# A helical minibinder against a putative ribosomal RNA large subunit methyltransferase H

The surface that the binder covers is a group of helices with loops along their margins. It mixes aromatic and aliphatic side chains with acidic, basic and amide groups. It belongs to a putative ribosomal RNA large subunit methyltransferase H from Methanomicrobiales, and the sequence used may be a single domain of that protein.

Target sequence: MMQIRIIAVGKARESWQKEGIADFIRRLSPYATVSMTDVPDQPSASSPGERRKAIAREGEALLAAAGKKPGLVLALDPSGTGMTSEAFAGFLQRSMIEGSSTLTFLIGGAEGLSEEIRSRSDHLLSLSQMTFTHTMVRLFLLEQIYRGFRIIRGEPYHR

Starting binder, 88 residues: SFLEAMEKLFREAAGVVKTPEQFRALVSFMSGVNNFFQEGKLSEEDIDKIGEDIAKKDKDPEFQKMIRALVEQLKANFREYEARVAAQ

This is the structural model for those sequences.
């Protein structure tokens, strides 16, 4: 069974967000083992220098939490490749067939991802949801993953 | 902006949905509209179609009414967005 790890800067703060994340993970259990790990965000930066340090510290925390597990690492970044739901389903299916047992998704904080994260990731992915708050992107990523598996299985789901 | 309007409407609706199935449907609705918007392809017809697809999957009349109200609100916000773009 495929493992999907989602490692995100910050945390979901609202109860409905937490409950929604848990419910999506439960609904994914027939298709994949999905986990969510939060790493600390940094205080709001007041200068470009402080912003760069905050982004770097968040990147270090993401890399430490990701570790050296085998498998593909995908960073969610607005500059990344956009995918339709069908293309993303194809990516998931190819990953399973090619023996990638683990996919790791990295989600940055409000200031975005460090260059180290972008350069070390196997793919930069844009899900077109990156303009919302970083907390809401967790739910949208989980929804896109779920939609992808429904497409793979030929099960009814929205566009 | 249109995205700020979407986020506000999502937060309000998320606070009143009653079941996990309704919450997932709400997320799917908003994600679908956002996908079209980010690709520069969103139309009012797309909002209508996505909304009806979501509403028909849940038999709760209050949920259906909420989704249809969101559709009308998003269409109004989208018209305002389009008017702003056209005026530039």
């Amino acid at each position: 069974m495929m493992q999907i790890r989602i490692i995100a800067v910050g945390k979901a703060r609202e109860s409905w967000q937490k409950e929604g994340i848990a419910d999506f993970i439960r609904r994914l259990s027939p298709y994949a083992t999905v986990s969510m790990t939060d790493v600390p965000d940094q205080p709001s930066a007041s200068s470009p220098g402080e912003r760069r340090k905050a982004i770097a510290r968040e990147g270090e925390a993401l890399l430490a939490a990701a570790g050296k597990k085998p498998g593909l690492v995908l960073a969610l970044d607005p500059s990344g490749t956009g995918m339709t739901s069908e293309a993303f389903a194809g990516f998931l299916q190819r990953s399973m067939i090619e023996g990638s047992s683990t996919l790791t998704f990295l989600i940055g904080g409000a200031e975005g991802l460090s260059e180290e994260i972008r350069s070390r990731s196997d793919h930069l992915l844009s899900l077109s949801q990156m303009t919302f708050t970083h907390t809401m992107v967790r739910l949208f990523l989980l929804e896109q993953i779920y939609r992808g598996f429904r497409i793979i299985r030929g099960e009814p789901y929205h566009r | 902006s249109f995205l700020e309007a979407m986020e506000k409407l999502f937060r309000e609706a998320a606070g009143v949905v009653k079941t996990p199935e309704q919450f997932r449907a709400l997320v799917s609705f908003m994600s679908g509209v956002n996908n079209f918007f980010q690709e520069g392809k969103l139309s009012e017809e797309d909002i209508d179609k996505i909304g009806e697809d979501i509403a028909k999957k849940d038999k709760d009349p209050e949920f259906q009414k909420m989704i249809r109200a969101l559709v009308e609100q998003l269409k109004a916000n989208f018209r305002e967005y389009e008017a702003r773009v056209a005026a530039q």

All structures and binding effects described here come from computation, and none has been measured. Each mutant carries one or more swaps in the binder and is compared with the baseline, the best design up to that point.

## Binder helix 2 and the surface it crosses

The S31P mutant ranks lower than the starting design, which remains the baseline. Binder Ser31, in helix 2, lies against target Glu143 and hydrogen bonds to both Glu143 and Gln144. The mutant cannot be placed on the target with confidence, so its contacts are unknown. Proline lacks both the serine hydroxyl and the backbone NH that a helix uses for hydrogen bonding, and a disturbed helix 2 is a plausible cause.

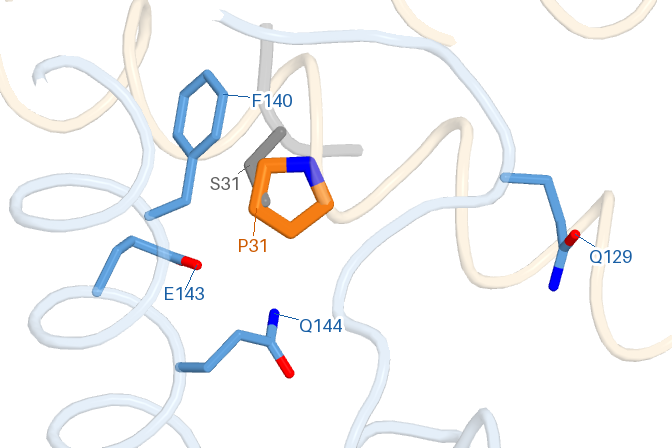
The S31P swap near target Phe140, Glu143 and Gln144, with the old side chain in gray, the new one in orange and target residues in blue. Each close-up shows one of several predicted models, with close polar atoms joined by dashes; only those that persist from model to model count as bonds in the text.

With F23L, predicted affinity is higher, and this mutant becomes the baseline. Binder Phe23, also in helix 2, touches target Trp16, Gly20 and Leu139, whereas leucine reaches only Trp16. Meanwhile, binder Phe10 and Ser31 both come into contact with target Phe140. The smaller side chain, still hydrophobic, may let the neighboring residues settle more closely onto the target.

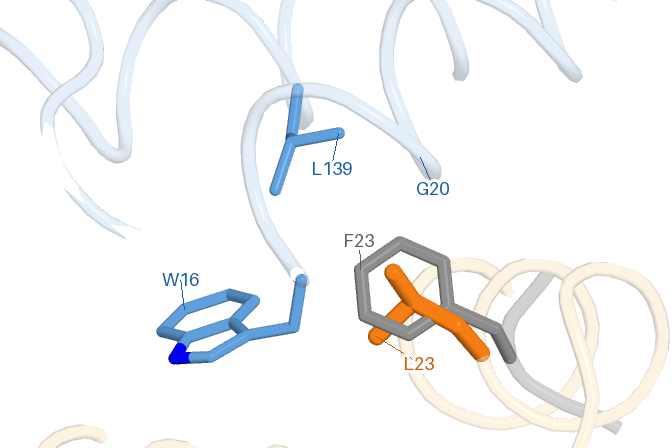
The F23L swap with target Trp16, Gly20 and Leu139.

F36N leaves the ranking essentially unchanged and is not kept. The ring of binder Phe36 rests on Arg159 in the target's C-terminal loop, while asparagine only grazes it. Elsewhere, binder Val27 gains target Leu139 and binder Gln38 loses its packing with target Ser128. Either these changes offset each other or the aromatic contact contributes little.

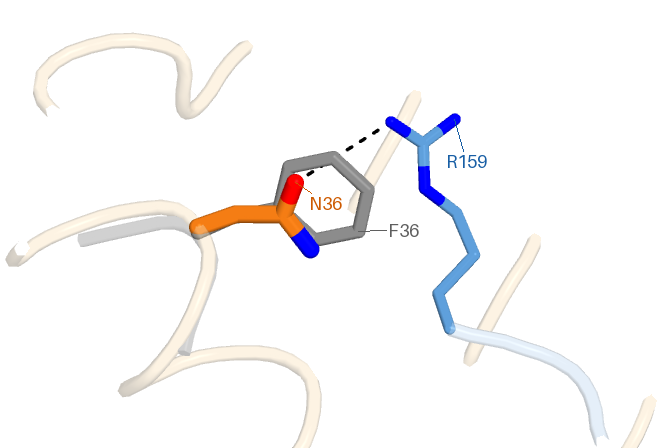
The S-free side chains of the F36N swap beside target Arg159.

The S31V mutant ranks higher and replaces the baseline. Valine gives up the hydrogen bonds from binder Ser31 to target Glu143 and Gln144, but fits against Phe140, Glu143, Gln144 and Arg147. Binder Ser28 now hydrogen bonds to Glu143, and binder Val27 reaches Leu139, although the salt bridge from binder Asp46 to target Arg159 is lost. Charged and polar side chains have nonpolar stems, and covering these together with the Phe140 ring appears to be worth more than the serine's hydrogen bonds.

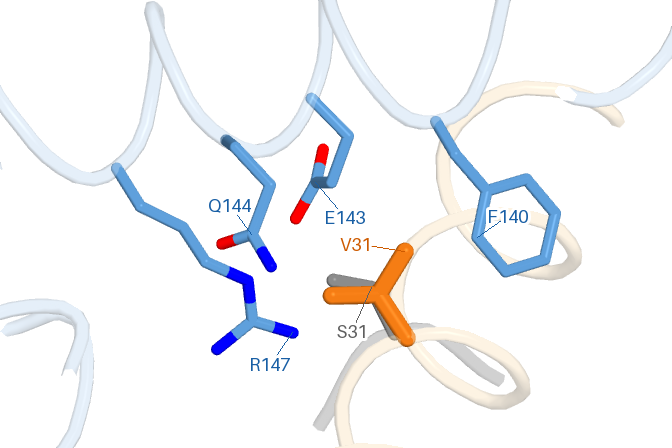
The S31V swap among target Phe140, Glu143, Gln144 and Arg147.

## The end of helix 1 and the region around target Trp16

G15P raises predicted affinity and is carried forward. Binder Gly15, at the end of helix 1, has only a glancing contact with target Trp16, and proline makes a full one. Proline rings often lie well against aromatic faces. The swap may also stiffen the backbone where the helix finishes, a place where proline can be easier to accommodate than in mid-helix.

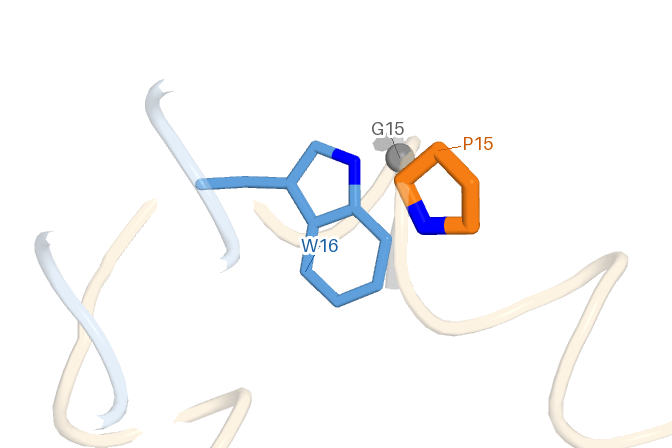
The G15P swap next to target Trp16.

Combining P15N, V27P and V31L gives a mutant that ranks lower, so the baseline stands. The binder shifts on the target, and its Asn15 has no lasting contact to replace that of proline with Trp16. Binder Val27 had covered target Phe24, Leu139, Phe140 and Glu143; Pro27 instead meets Trp16, Gly20 and Leu139. Binder Leu31 takes over the patch that Val27 held and leaves Gln144 and Arg147. A proline within helix 2 could explain the displacement, but the three effects cannot be separated.

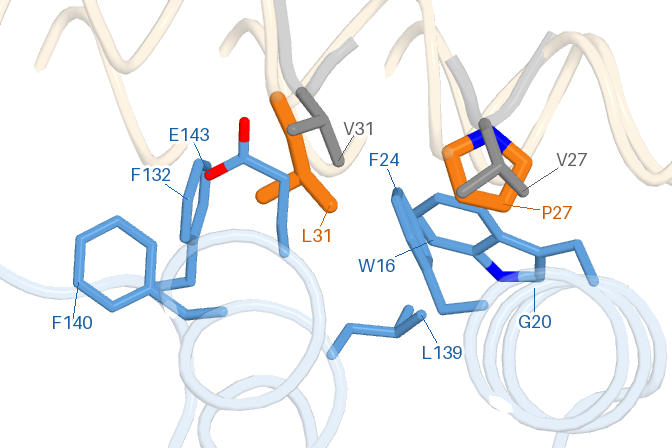
The V31L and V27P swaps near target Trp16, Phe24, Leu139, Phe140 and Glu143, with the old binder laid onto the new pose.

Predicted affinity is far lower for A14P, which is discarded. Binder residue 14 contacts target Trp16 as either alanine or proline. However, the neighboring Pro15 loses its hold on Trp16, and binder Glu7 parts from target Met136. A second proline, one step further into helix 1, probably distorts the backbone that positions these residues. A side chain that helps at one position can thus be costly at the next.

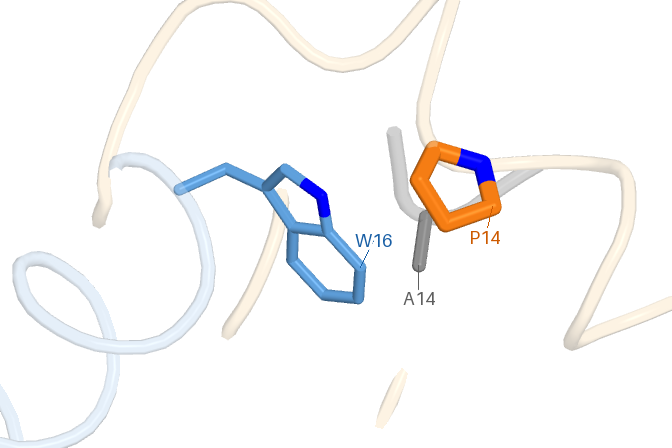
The A14P swap next to target Trp16.

## Helices 1 and 2 between target Trp16 and Met136

The mutant carrying E7D, P15L and E21M ranks lower and is set aside. Binder Glu7 lies on target Met136, while the shorter aspartate merely brushes Met130 and Thr131. Binder Leu15 still contacts Trp16, though without the rigidity of proline. Met21 removes a binder carboxylate from the vicinity of target Asp23 but forms no stable contact, and binder Val27 loses Phe140. Any relief of charge repulsion is apparently outweighed, although no single swap can be blamed.

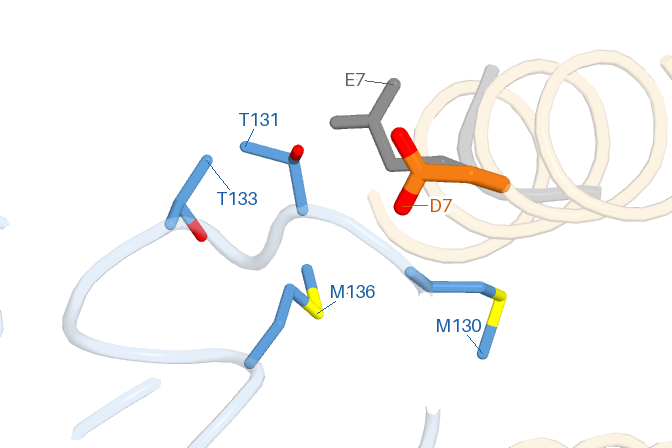
The E7D swap with target Met130, Thr131, Thr133 and Met136.

E7Q ranks about level with the baseline and is not adopted. Binder Gln7 leaves target Met136, lies against Thr131 and Phe132, and hydrogen bonds to the Thr131 backbone. Farther away, hydrogen bonds from binder Asn35 to target Gln144 and from binder Gln38 to target Ser128 disappear. The gains and losses may balance, and a negative charge does not seem essential at position 7.

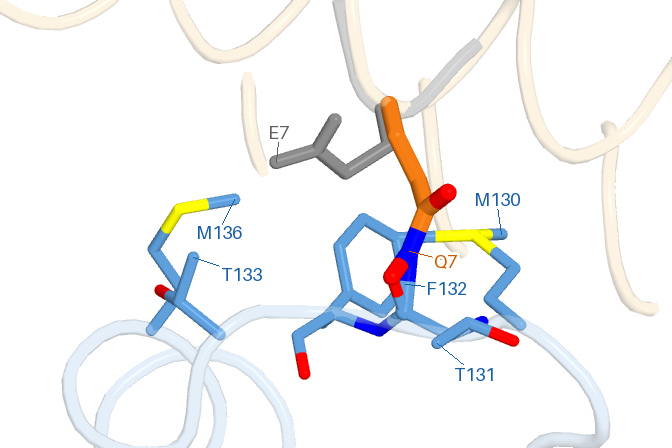
The E7Q swap with target Thr131, Phe132, Thr133 and Met136.

L23Q ranks far lower, and leucine is retained. Binder Gln23 keeps the contact with target Trp16 and adds a hydrogen bond to the backbone of Gly20. Yet binder Glu7 loses Met136 and binder Val27 loses Phe140. An amide is costly to strip of water, and the new bond probably does not repay that cost in such nonpolar surroundings. Together with the preference for leucine over phenylalanine, this suggests that both size and hydrophobicity matter here.

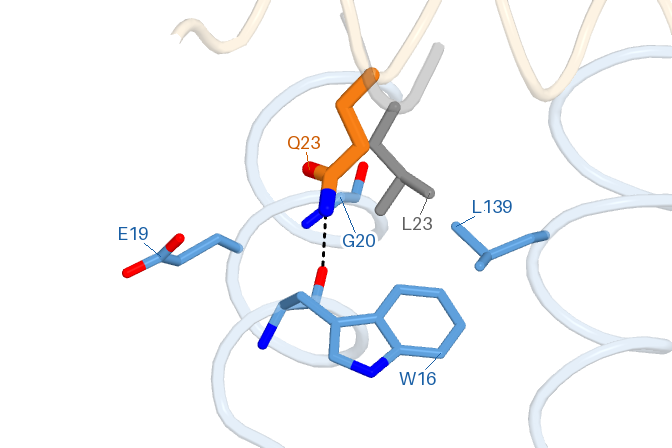
The L23Q swap with target Trp16, Glu19, Gly20 and Leu139.

For F10Y, predicted affinity is lower, and the baseline is unchanged. Binder residue 10, in helix 1, sits on target Met136 with either ring, and the added hydroxyl finds no hydrogen-bond partner on the target. The contacts of binder Glu7 with Met136 and of Val27 with Phe140 are again lost. The hydroxyl may crowd a nonpolar site, although the contacts do not establish this.

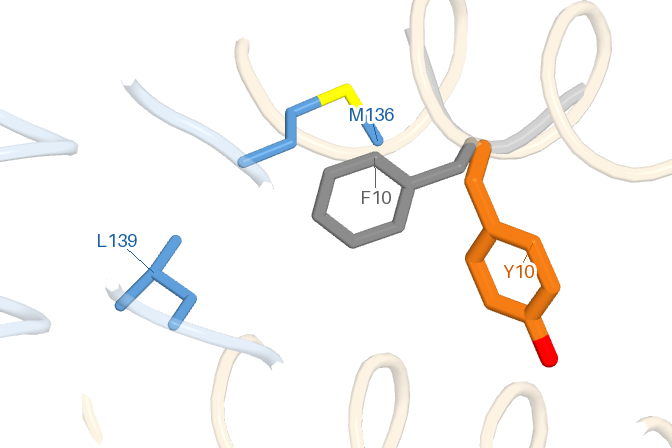
The F10Y swap beside target Met136 and Leu139.

## The region around target Glu143 and the flanking loops

Together, L23P, V27A and N35M rank far lower, and none is carried forward. The binder again adopts a different pose. Its Pro23 contacts target Trp16 and Glu19, while Ala27 only skims the surface, giving up the valine's broad coverage of Phe24, Leu139, Phe140 and Glu143. Binder Met35 cannot make the asparagine's hydrogen bonds to target Ser85 and Gln144, and lies on Arg147, Tyr157 and Arg159 instead. Helix strain, lost packing and lost hydrogen bonds could each contribute.

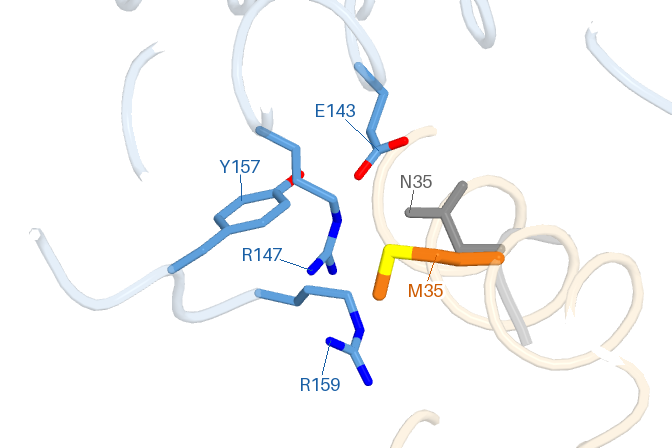
The N35M swap near target Glu143, Arg147, Tyr157 and Arg159, with the old binder laid onto the new pose.

The combination of R11V, A14G and S28A ranks higher and becomes the baseline. Binder residue 11 trades a faint contact with target Thr133 for one with Trp16, and Gly14 touches Trp16 less than alanine did. Binder Ala28 loses the serine's hydrogen bond to Glu143 but nestles against Glu143 and His158, keeping the backbone hydrogen bond to Arg147. Binder Phe10 now reaches Trp16, and Glu7 hydrogen bonds to Thr133. Smaller side chains may let helix 1 seat better, and alanine favors helical structure in helix 2, but the credit belongs to the set as a whole.

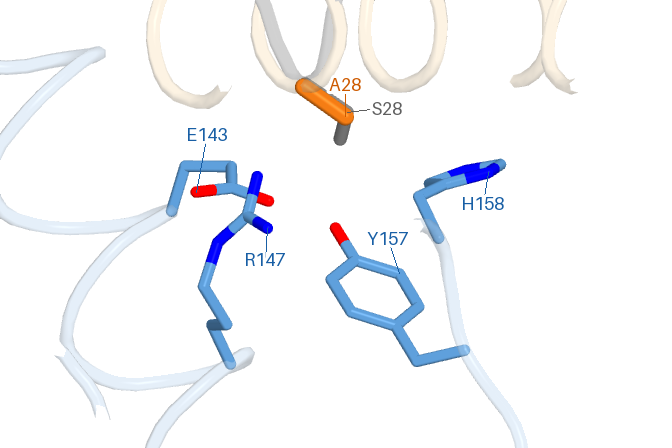
The S28A swap with target Glu143, Arg147, Tyr157 and His158.

Predicted affinity falls steeply with V31L, Q38R and E80D, and the mutant is dropped. Binder Leu31 meets the same target residues as valine, namely Phe140, Glu143 and Gln144, though binder Asn34 loses Phe140. Binder Gln38 had fitted along target Ser128 and Gln129, hydrogen bonding to both; arginine makes only a bond to the Leu127 backbone. Binder residue 80, in helix 4, has no persistent target contact in either form. The looser hold on the loop and the extra bulk at position 31 are both possible causes, and neither is tested alone.

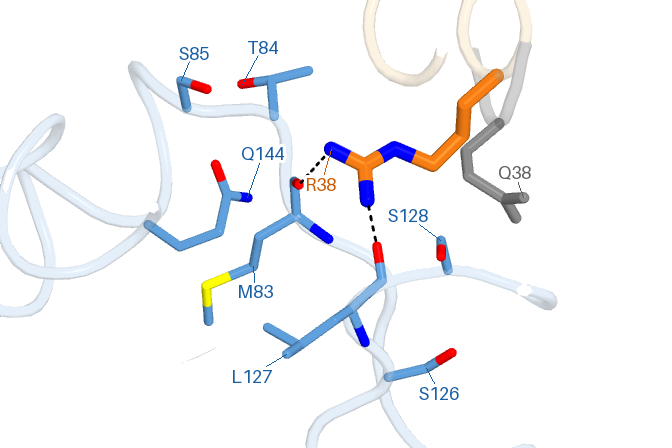
The Q38R swap near target Ser85, Leu127, Ser128 and Gln144.

K57G makes no appreciable difference to the ranking and is not retained. Binder Lys57, in helix 3, is by now only lightly in touch with target Tyr157 and His158, and glycine loses even that. Binder Asp53 exchanges its contact with Arg159 for a hydrogen bond to His158. As with F36N, a contact with the target's C-terminal loop appears dispensable.

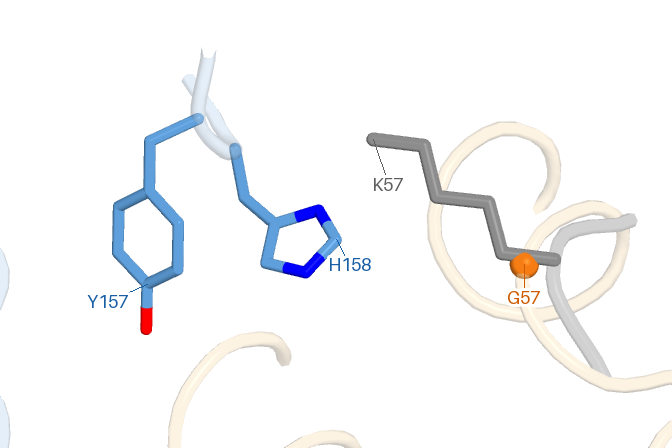
The K57G swap near target Tyr157 and His158.

## The complete interface

The best design carries R11V, A14G, G15P, F23L, S28A and S31V. It ranks far higher than the starting design, and its interface is predicted with confidence.

Final sequence: SFLEAMEKLFVEAGPVVKTPEQLRALVAFMVGVNNFFQEGKLSEEDIDKIGEDIAKKDKDPEFQKMIRALVEQLKANFREYEARVAAQ

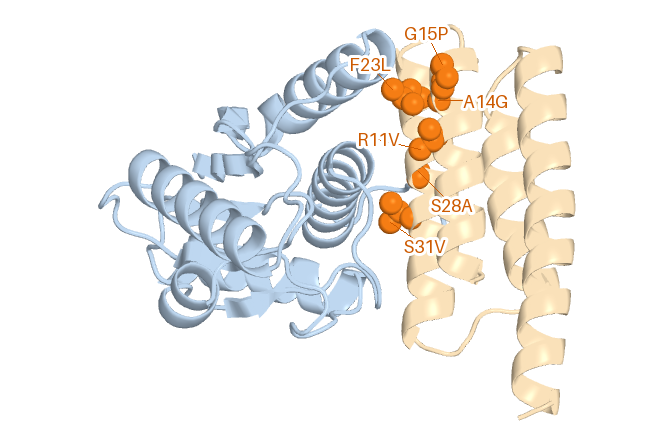
The whole final complex, with the target in pale blue, the binder in pale orange and side chains that differ from the start as orange spheres.

The predictions favor a nonpolar face, formed by binder helices 1 and 2, over target Trp16, Phe24, Met136, Leu139 and Phe140. Phenylalanine is preferred to tyrosine at position 10, proline to glycine at 15, and leucine to phenylalanine or glutamine at 23. Val27 occupies the center, and compact Val31 ranks above serine against Phe140, Glu143 and Gln144. Val11, Gly14 and Ala28 are supported only as a group.

Around this core, the modelled complex has polar links from binder Glu7 to target Thr133, Arg24 to Asp23, Asn35 to Ser85 and Gln144, and Gln38 to Ser128 and Gln129. Their individual value is uncertain, and positions 7, 36 and 57 each tolerate the single swap tried alone there. The predictions argue against polar groups at positions 10 and 23 and against proline at 14 or within helix 2. They also count, less conclusively, against shrinking Val27, enlarging Val31, or replacing Asn35 and Gln38 with side chains that give up their hydrogen bonds.